# Shaping a minibinder against a HicB family antitoxin

The target is a HicB family antitoxin from a type II toxin-antitoxin system in Planctomycetota, possibly a single domain of the protein. The site spans a helical face, neighboring strands and loops, and the binder is a 65-residue, three-helix miniprotein. All structures and effects on binding described here come from a prediction model, not from laboratory measurements.

Target sequence: MLAEAGRIASTYSYVVEPSEEAGGYFGRTLELPYVMGDGRTQEACIDSVREATICAIATMLERGESPPEGATSPRSEQVNIRLTAMERLRIDLEARRAGFRSVSDYIRTAALRGTD

Starting binder: MSPEDEARLLYAAELGFIWQEEGELSEEEEAEFRRILREVFRKNPGARPLFYSWVFEFMREARAQ

Co-folded model of the target and the binder:
């Protein structure tokens, strides 16, 4: 369970931001947003979040729950779509506003929002 | 763990479930969530597995409906 939780956690992504309340940096897990950590440095914060994530995944596995697929898991499938010029412009703007570097990443995230 | 801290942590677990399901919390909800976890886990270092179990119970209940 613990070793498998560590393997799964290694495919996860972490969000880290400066935080005066946390005394340095605050972090949470992209795939499990309620899982959090902190640290005085970015590196310590990531370590804290990773440990918390391993704990959450281990708890999930012990209960027979399926952890979500990690964001860094291989993406082997492709779907092609066509968009009007206005649709593309709107999606480009929303991706930029949301802080995504690529339209593809934004579309994938938005399309999967609310799926379990 | 005190009954007050238990009640606060249970509320945070419901927020965690909502965050997972809806992808976001309001700014006020997120601030309260962070505060509850920081305060409760500081006083109760072993509470993380219990907290995660409660989040998962909310998810299980939602799927049963």
């Amino acid at each position: 369970m613990l070793a498998e939780a560590g393997r799964i956690a290694s495919t996860y992504s972490y969000v880290v931001e400066p935080s005066e309340e946390a005394g340095g940096y605050f972090g949470r897990t992209l795939e499990l947003p309620y899982v959090m950590g902190d640290g005085r440095t970015q590196e310590a914060c990531i370590d804290s979040v990773r440990e918390a994530t391993i704990c959450a995944i281990a708890t999930m596995l012990e209960r027979g729950e399926s952890p979500p697929e990690g964001a860094t898991s291989p993406r082997s499938e492709q779907v092609n779509i066509r968009l009007t010029a206005m649709e593309r412009l709107r999606i480009d703007l929303e991706a930029r506003r949301a802080g995504f570097r690529s339209v593809s990443d934004y579309i994938r995230t938005a399309a999967l929002r609310g799926t379990d | 763990m005190s009954p007050e801290d238990e009640a606060r942590l249970l509320y945070a677990a419901e927020l965690g479930f909502i965050w997972q399901e809806e992808g976001e919390l309001s700014e006020e909800e997120e601030a309260e969530f962070r505060r509850i976890l920081r305060e409760v886990f500081r006083k109760n270092p072993g509470a993380r597995p219990l907290f995660y179990s409660w989040v998962f119970e909310f998810m299980r209940e939602a799927r049963a409906q």

## The binder's third helix and its neighbors

What does Phe56→His + Arg60→Val do to the starting binder? Phe56 rests against target Tyr34, Thr59, Met60 and Arg63, while Arg60 pairs with target Glu65 near the like-charged target Arg63. The change is predicted to be neutral, so the start is kept. Histidine reaches target Met60, Arg63 and Glu65, and valine only grazes Glu65. Losing a repulsion may offset losing a salt bridge.

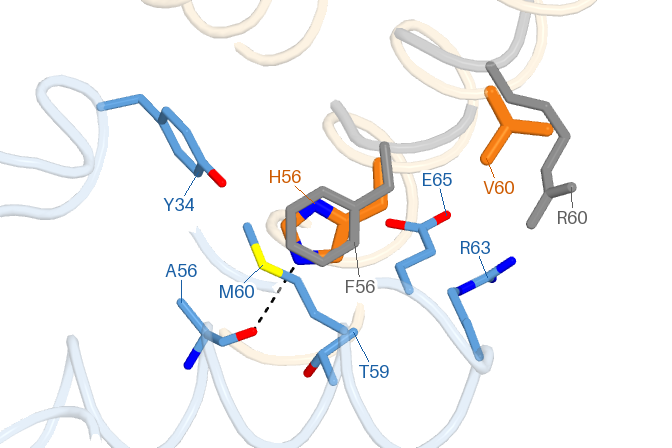
Phe56→His + Arg60→Val near target Met60, Arg63 and Glu65, with old side chains gray, new ones orange and target residues blue. Here and below, any dashes link polar atoms that lie close in one sampled model; the discussion ignores those that don't recur across predictions.

How does Ser53→Asp + Phe56→Met fare? Ser53 only brushes target Thr59 and Arg63, beside the patch Phe56 covers. Predicted binding is about the same, and neither substitution is kept. Methionine lies against target Thr59, Met60, Arg63 and Glu65. Aspartate bridges to target Arg63, but binder Glu57 loses its own bridge there, so one ion pair may simply replace another.

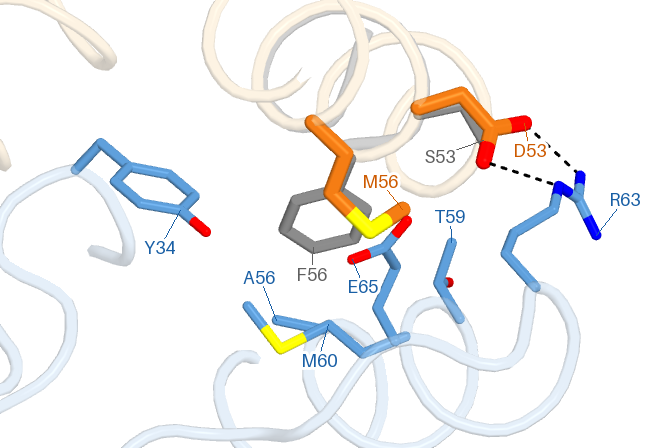
Ser53→Asp + Phe56→Met near target Thr59, Met60 and Arg63.

What follows from Glu21→Leu + Tyr52→Lys? Binder Glu21 sits near the like-charged target Asp116. Tyr52 nestles among target Tyr34, Val35, Cys55, Ala56 and Thr59 and hydrogen-bonds to the backbone of target Ala52. This design is far less likely to bind, by the model, which cannot place it reliably. A charge in that largely nonpolar pocket is a plausible cause, though the substitutions are not separated.

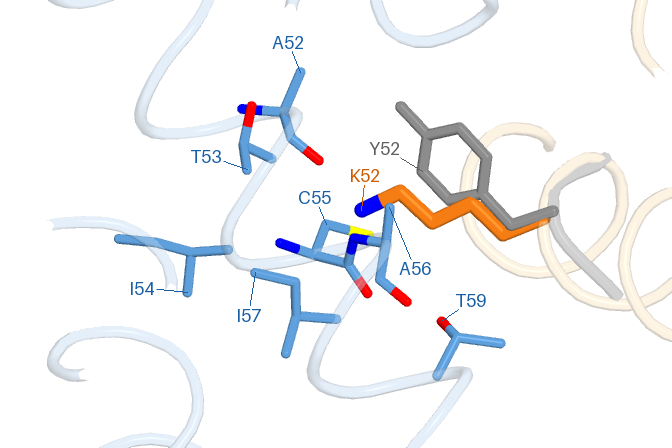
Tyr52→Lys, overlaid on the earlier pose, near target Ala52, Cys55, Ala56 and Thr59.

What about Arg48→Gln? The arginine hydrogen-bonds to the backbone of target Met36. The substitution is computed to be neutral and is set aside. Glutamine just skims target Ala52 and Cys55, and binder Tyr52 also loses its hydrogen bond, suggesting that neither bond is essential.

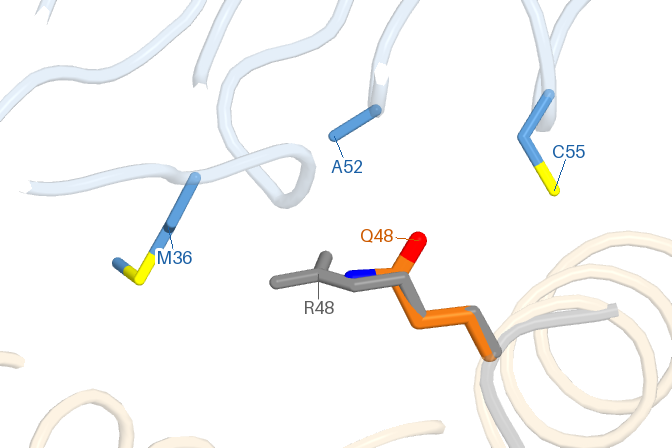
Arg48→Gln near target Met36, Ala52 and Cys55.

Where does Gly16→Tyr + Val55→Leu lead? Both binder positions face target Tyr34, the glycine glancingly and the valine snugly. The pair is predicted to be strongly deleterious, and no dependable complex emerges. Both side chains grow, so crowding around the target's ring is a reasonable guess.

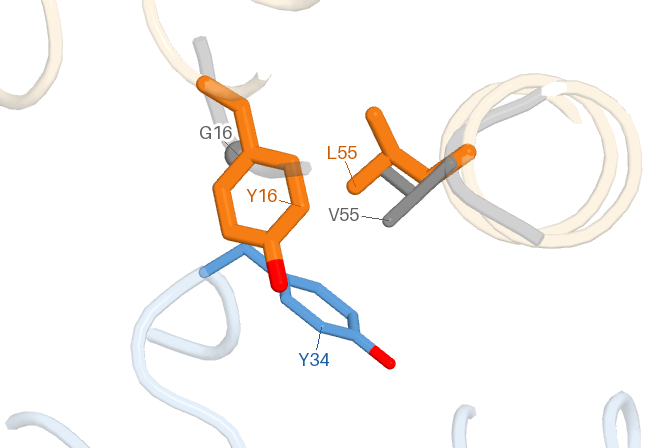
Gly16→Tyr + Val55→Leu around target Tyr34.

What happens with Phe33→Glu + Tyr52→Gln + Met59→Glu? All three binder residues contact target Tyr34; Phe33 also meets target Met36, and Tyr52 fills its pocket. The result is computed to be highly unfavorable, with the binder's placement uncertain. Polar and charged groups probably suit this hydrophobic surface poorly, but no single substitution can be blamed.

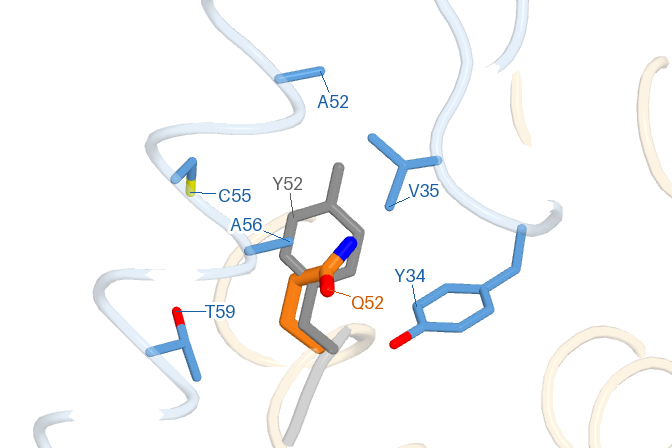
Tyr52→Gln, overlaid on the earlier pose, near target Tyr34, Val35, Cys55 and Thr59.

What does Phe56→Ile do? The phenylalanine spans target Tyr34, Thr59, Met60 and Arg63. This design is predicted to bind far more tightly and becomes the best design so far. Isoleucine leaves target Tyr34, keeps the others and adds target Glu65, which binder Arg60 now also leans against; binder Tyr52 loses its hydrogen bond. Methionine reached the same residues without a gain, so contacts alone do not explain this. A compact, branched shape may fit better.

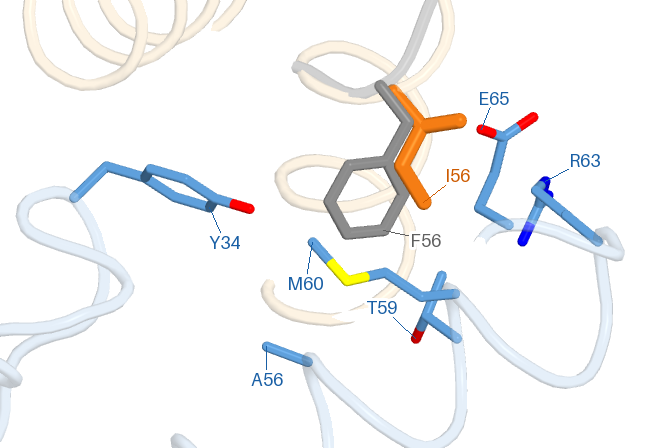
Phe56→Ile near target Tyr34, Thr59, Met60, Arg63 and Glu65.

With Ile56 in place, what comes of Tyr52→Gly? The ring still lies among target Tyr34, Val35, Cys55, Ala56 and Thr59. By the model, binding becomes much less likely. Glycine retains only a faint contact with target Thr59, presumably leaving the pocket empty and perhaps loosening the binder's helix.

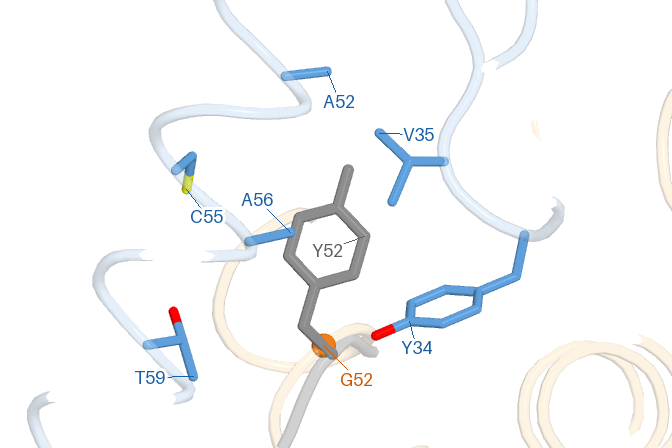
Tyr52→Gly near target Tyr34, Val35, Cys55, Ala56 and Thr59.

And Tyr52→Phe, in that same pocket? The predicted effect is neutral, and tyrosine stays. Phenylalanine touches the same target residues, which suggests that the ring does the work and the hydroxyl adds little.

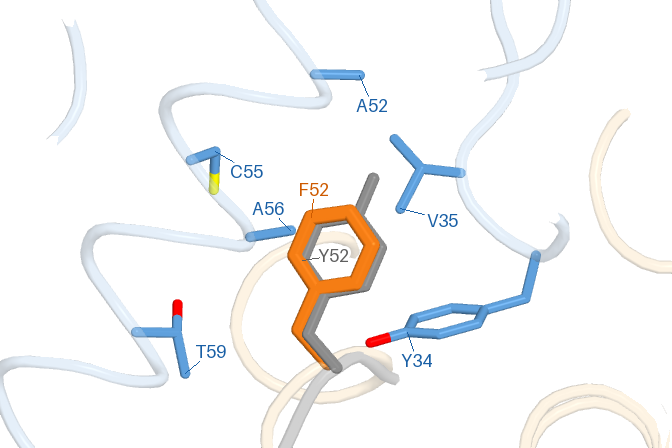
Tyr52→Phe near target Tyr34, Val35, Cys55, Ala56 and Thr59.

How does Arg48→Asn + Pro49→Lys compare? Arg48 bonds to the backbone of target Met36, and Pro49 sits on target Cys55. Computed binding hardly changes, so the pair is not adopted. Asparagine grazes target Cys55, binder Tyr52 slips off target Val35, and lysine forms a salt bridge with target Glu62 that may balance the losses.

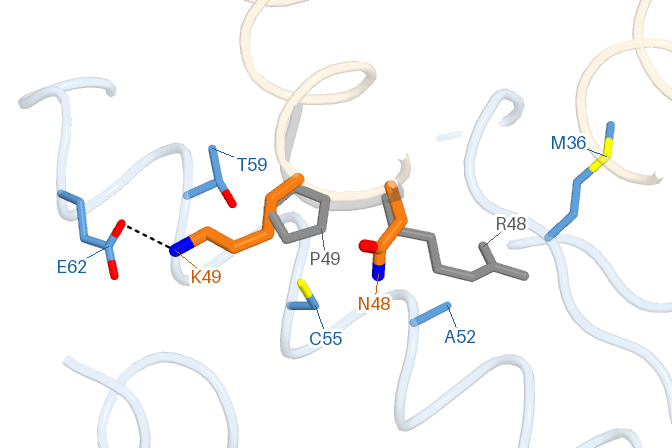
Arg48→Asn + Pro49→Lys near target Met36, Cys55 and Glu62.

## Around the target's Tyr34 and Met36

What is the effect of Phe33→Trp + Val55→Trp + Arg63→Gln? Binder Phe33 and Val55 flank target Tyr34, and binder Arg63 pairs with target Glu65. The design is predicted to bind much more weakly, with no trustworthy binding geometry. The tryptophans may overfill the space, and glutamine cannot form the salt bridge; their separate costs are unknown.

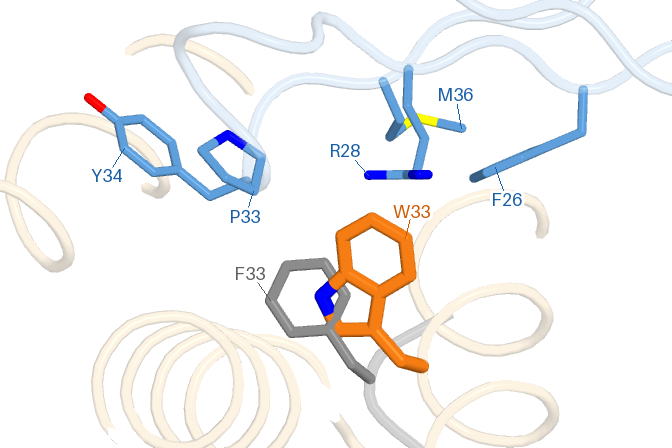
Phe33→Trp near target Pro33, Tyr34 and Met36.

What does Arg48→Asn do alone, replacing the residue bonded to target Met36? It is computed to be strongly unfavorable, and the model finds no convincing arrangement. The lost bond is an insufficient explanation, since glutamine was tolerated here, as was asparagine alongside binder Lys49. The effect seems to depend on context.

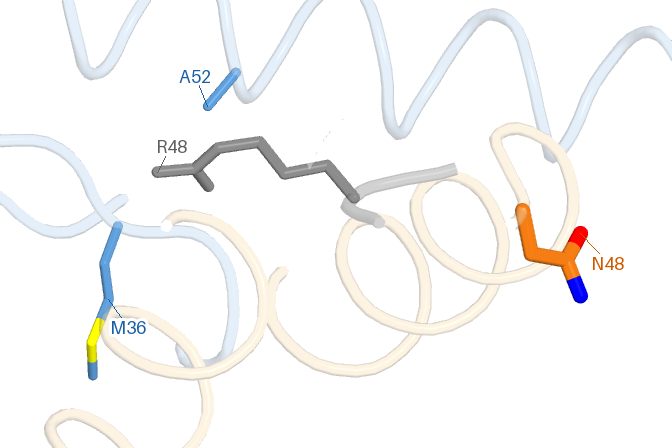
Arg48→Asn, overlaid on the earlier pose, near target Met36 and Ala52.

What does Trp19→Leu + Glu21→Leu bring? Trp19 covers target Arg28, Pro33 and Met36, while binder Glu21 now has no lasting partner. The pair is predicted to be neutral and is not retained. Leu19 settles on target Pro33 and Tyr34, and Leu21 makes no stable contact. Binder Glu30 gains a salt bridge to target Arg28, possibly making up for the missing ring.

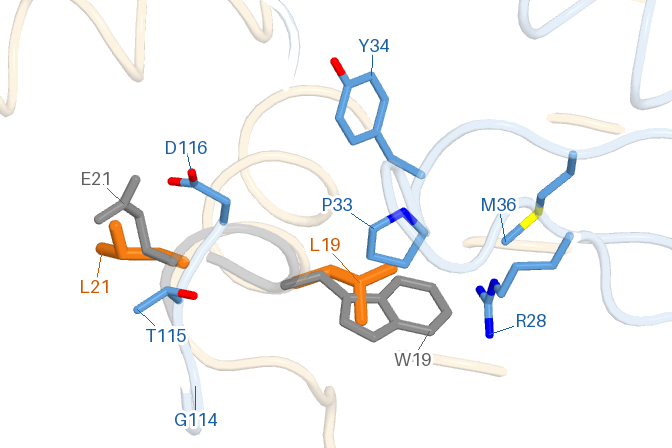
Trp19→Leu + Glu21→Leu with target Arg28, Pro33, Tyr34 and Met36.

How does Arg48→Gln + Glu57→Asp turn out? Arg48 holds the backbone of target Met36, and Glu57 has no persistent contact in the best design so far. The combination is predicted to be beneficial and is carried forward. Glutamine again skims target Ala52 and Cys55. Asp57 forms a salt bridge with target Arg63, and binder Ser53 gains a backbone hydrogen bond to that arginine. These links may explain the gain, though Asp57 is never tried alone.

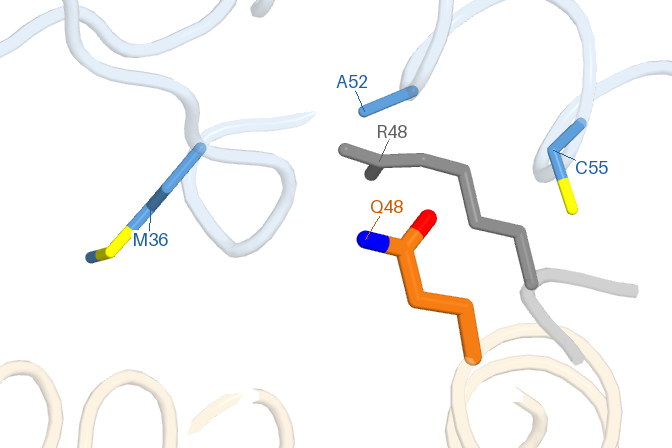
Arg48→Gln near target Met36, Ala52 and Cys55.

## The target's strands and adjoining loop

What results from Arg34→Trp + Pro49→Gly? Binder Arg34 pairs with target Glu17 and lies across target Phe26 and Met36; Pro49 touches target Cys55. The design is less likely to bind, by the model. Tryptophan contacts target Phe26, Arg28 and Met36, but binder Trp19 and Phe33 lose their hold on Met36, and glycine loses Cys55. The bulky ring may displace its neighbors, or glycine may make the binder too flexible.

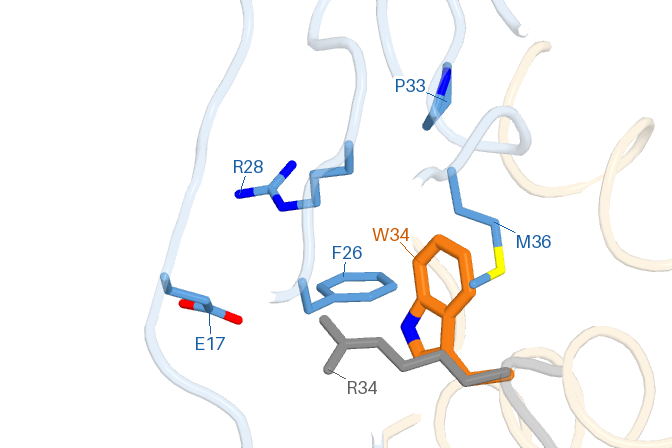
Arg34→Trp near target Glu17, Phe26, Arg28 and Met36.

What about Arg34→Val, at that same spot by target Glu17, Phe26 and Met36? It is computed to make little difference, and arginine remains. Valine keeps the Phe26 and Met36 contacts without the salt bridge, implying that the exposed ion pair contributes little.

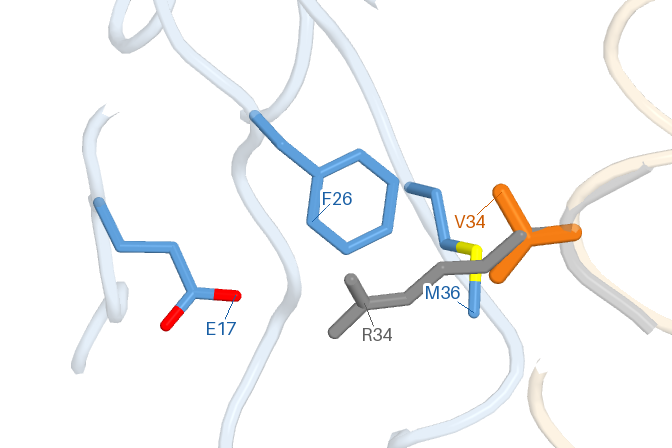
Arg34→Val near target Glu17, Phe26 and Met36.

How does Gln20→Leu + Asp57→Glu perform? Gln20 hydrogen-bonds to the backbone of target Glu31 and touches target Leu32 and Tyr34, while Asp57 pairs with target Arg63. Weaker binding is predicted. Leucine keeps only target Tyr34. Glutamate preserves the salt bridge, but binder Ser53 loses its backbone bond to target Arg63. Either missing hydrogen bond could be responsible.

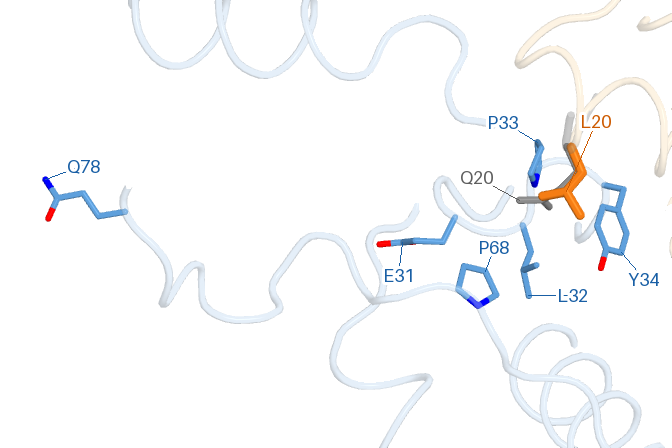
Gln20→Leu near target Glu31, Leu32 and Tyr34.

What does Trp19→Leu + Glu21→Leu + Lys43→Ala do? Trp19 lies over target Arg28, Pro33 and Met36, and the other two binder residues have no regular target partner. This set is computed to be favorable, making it the best design so far. As before, Leu19 meets target Pro33 and Tyr34, and binder Glu30 pairs with target Arg28. Leu21 and Ala43 make no lasting contact, so the contacts do not explain why this succeeds where the leucines alone were neutral. Alanine may stabilize the second helix, but the background now also includes Gln48 and Asp57.

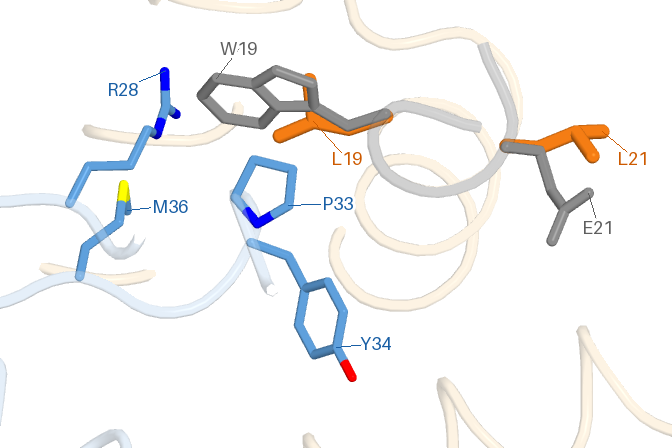
Trp19→Leu + Glu21→Leu with target Arg28, Pro33, Tyr34 and Met36.

What comes of Arg34→Leu + Phe51→Met? Binder Arg34 still meets target Glu17, Phe26 and Met36, near the like-charged target Arg28, and Phe51 presses on target Tyr34. The pair is predicted to be deleterious and is dropped. Leucine keeps target Phe26 and Met36, methionine scarcely reaches Tyr34, and binder Leu37 loses Met36. Since valine was tolerated at binder position 34, losing the Phe51 ring is the likelier cause, though it is not isolated.

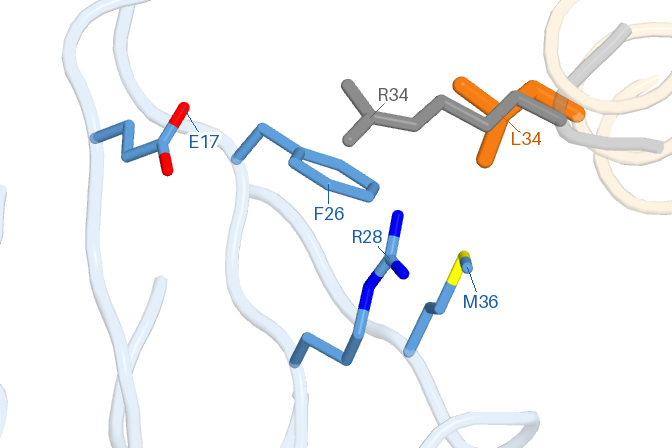
Arg34→Leu near target Glu17, Phe26, Arg28 and Met36.

## The interface as a whole

The best design overall carries Trp19→Leu + Glu21→Leu + Lys43→Ala + Arg48→Gln + Phe56→Ile + Glu57→Asp. It is predicted to bind far more tightly than the start, with a confidently modelled interface.

Final binder: MSPEDEARLLYAAELGFILQLEGELSEEEEAEFRRILREVFRANPGAQPLFYSWVIDFMREARAQ

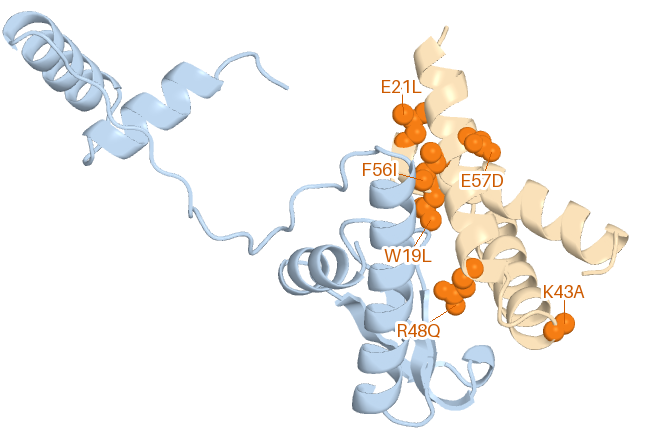
The final complex, with the target pale blue, the binder pale orange and side chains that differ from the start as orange spheres.

What does this target want from a binder? The predictions favor an aromatic ring at binder position 52, in the pocket by target Val35, Cys55 and Ala56, and isoleucine at 56, against target Thr59 and Met60. Target Tyr34 is best surrounded by closely fitting nonpolar side chains, here binder Leu19, Phe33, Phe51, Val55 and Met59.

Around that core, the favored design uses polar partners: binder Gln20 for the backbone of target Glu31, Glu30 for target Arg28, Ser53 and Asp57 for target Arg63, and Arg60 and Arg63 for target Glu65. Binder position 34 appears to need its contact with target Phe26 and Met36 more than its charge.

The predictions argue against emptying the pocket at binder position 52 and against asparagine alone at 48. Less certainly, since these changes came in combinations, they also disfavor charge or extra bulk around target Tyr34.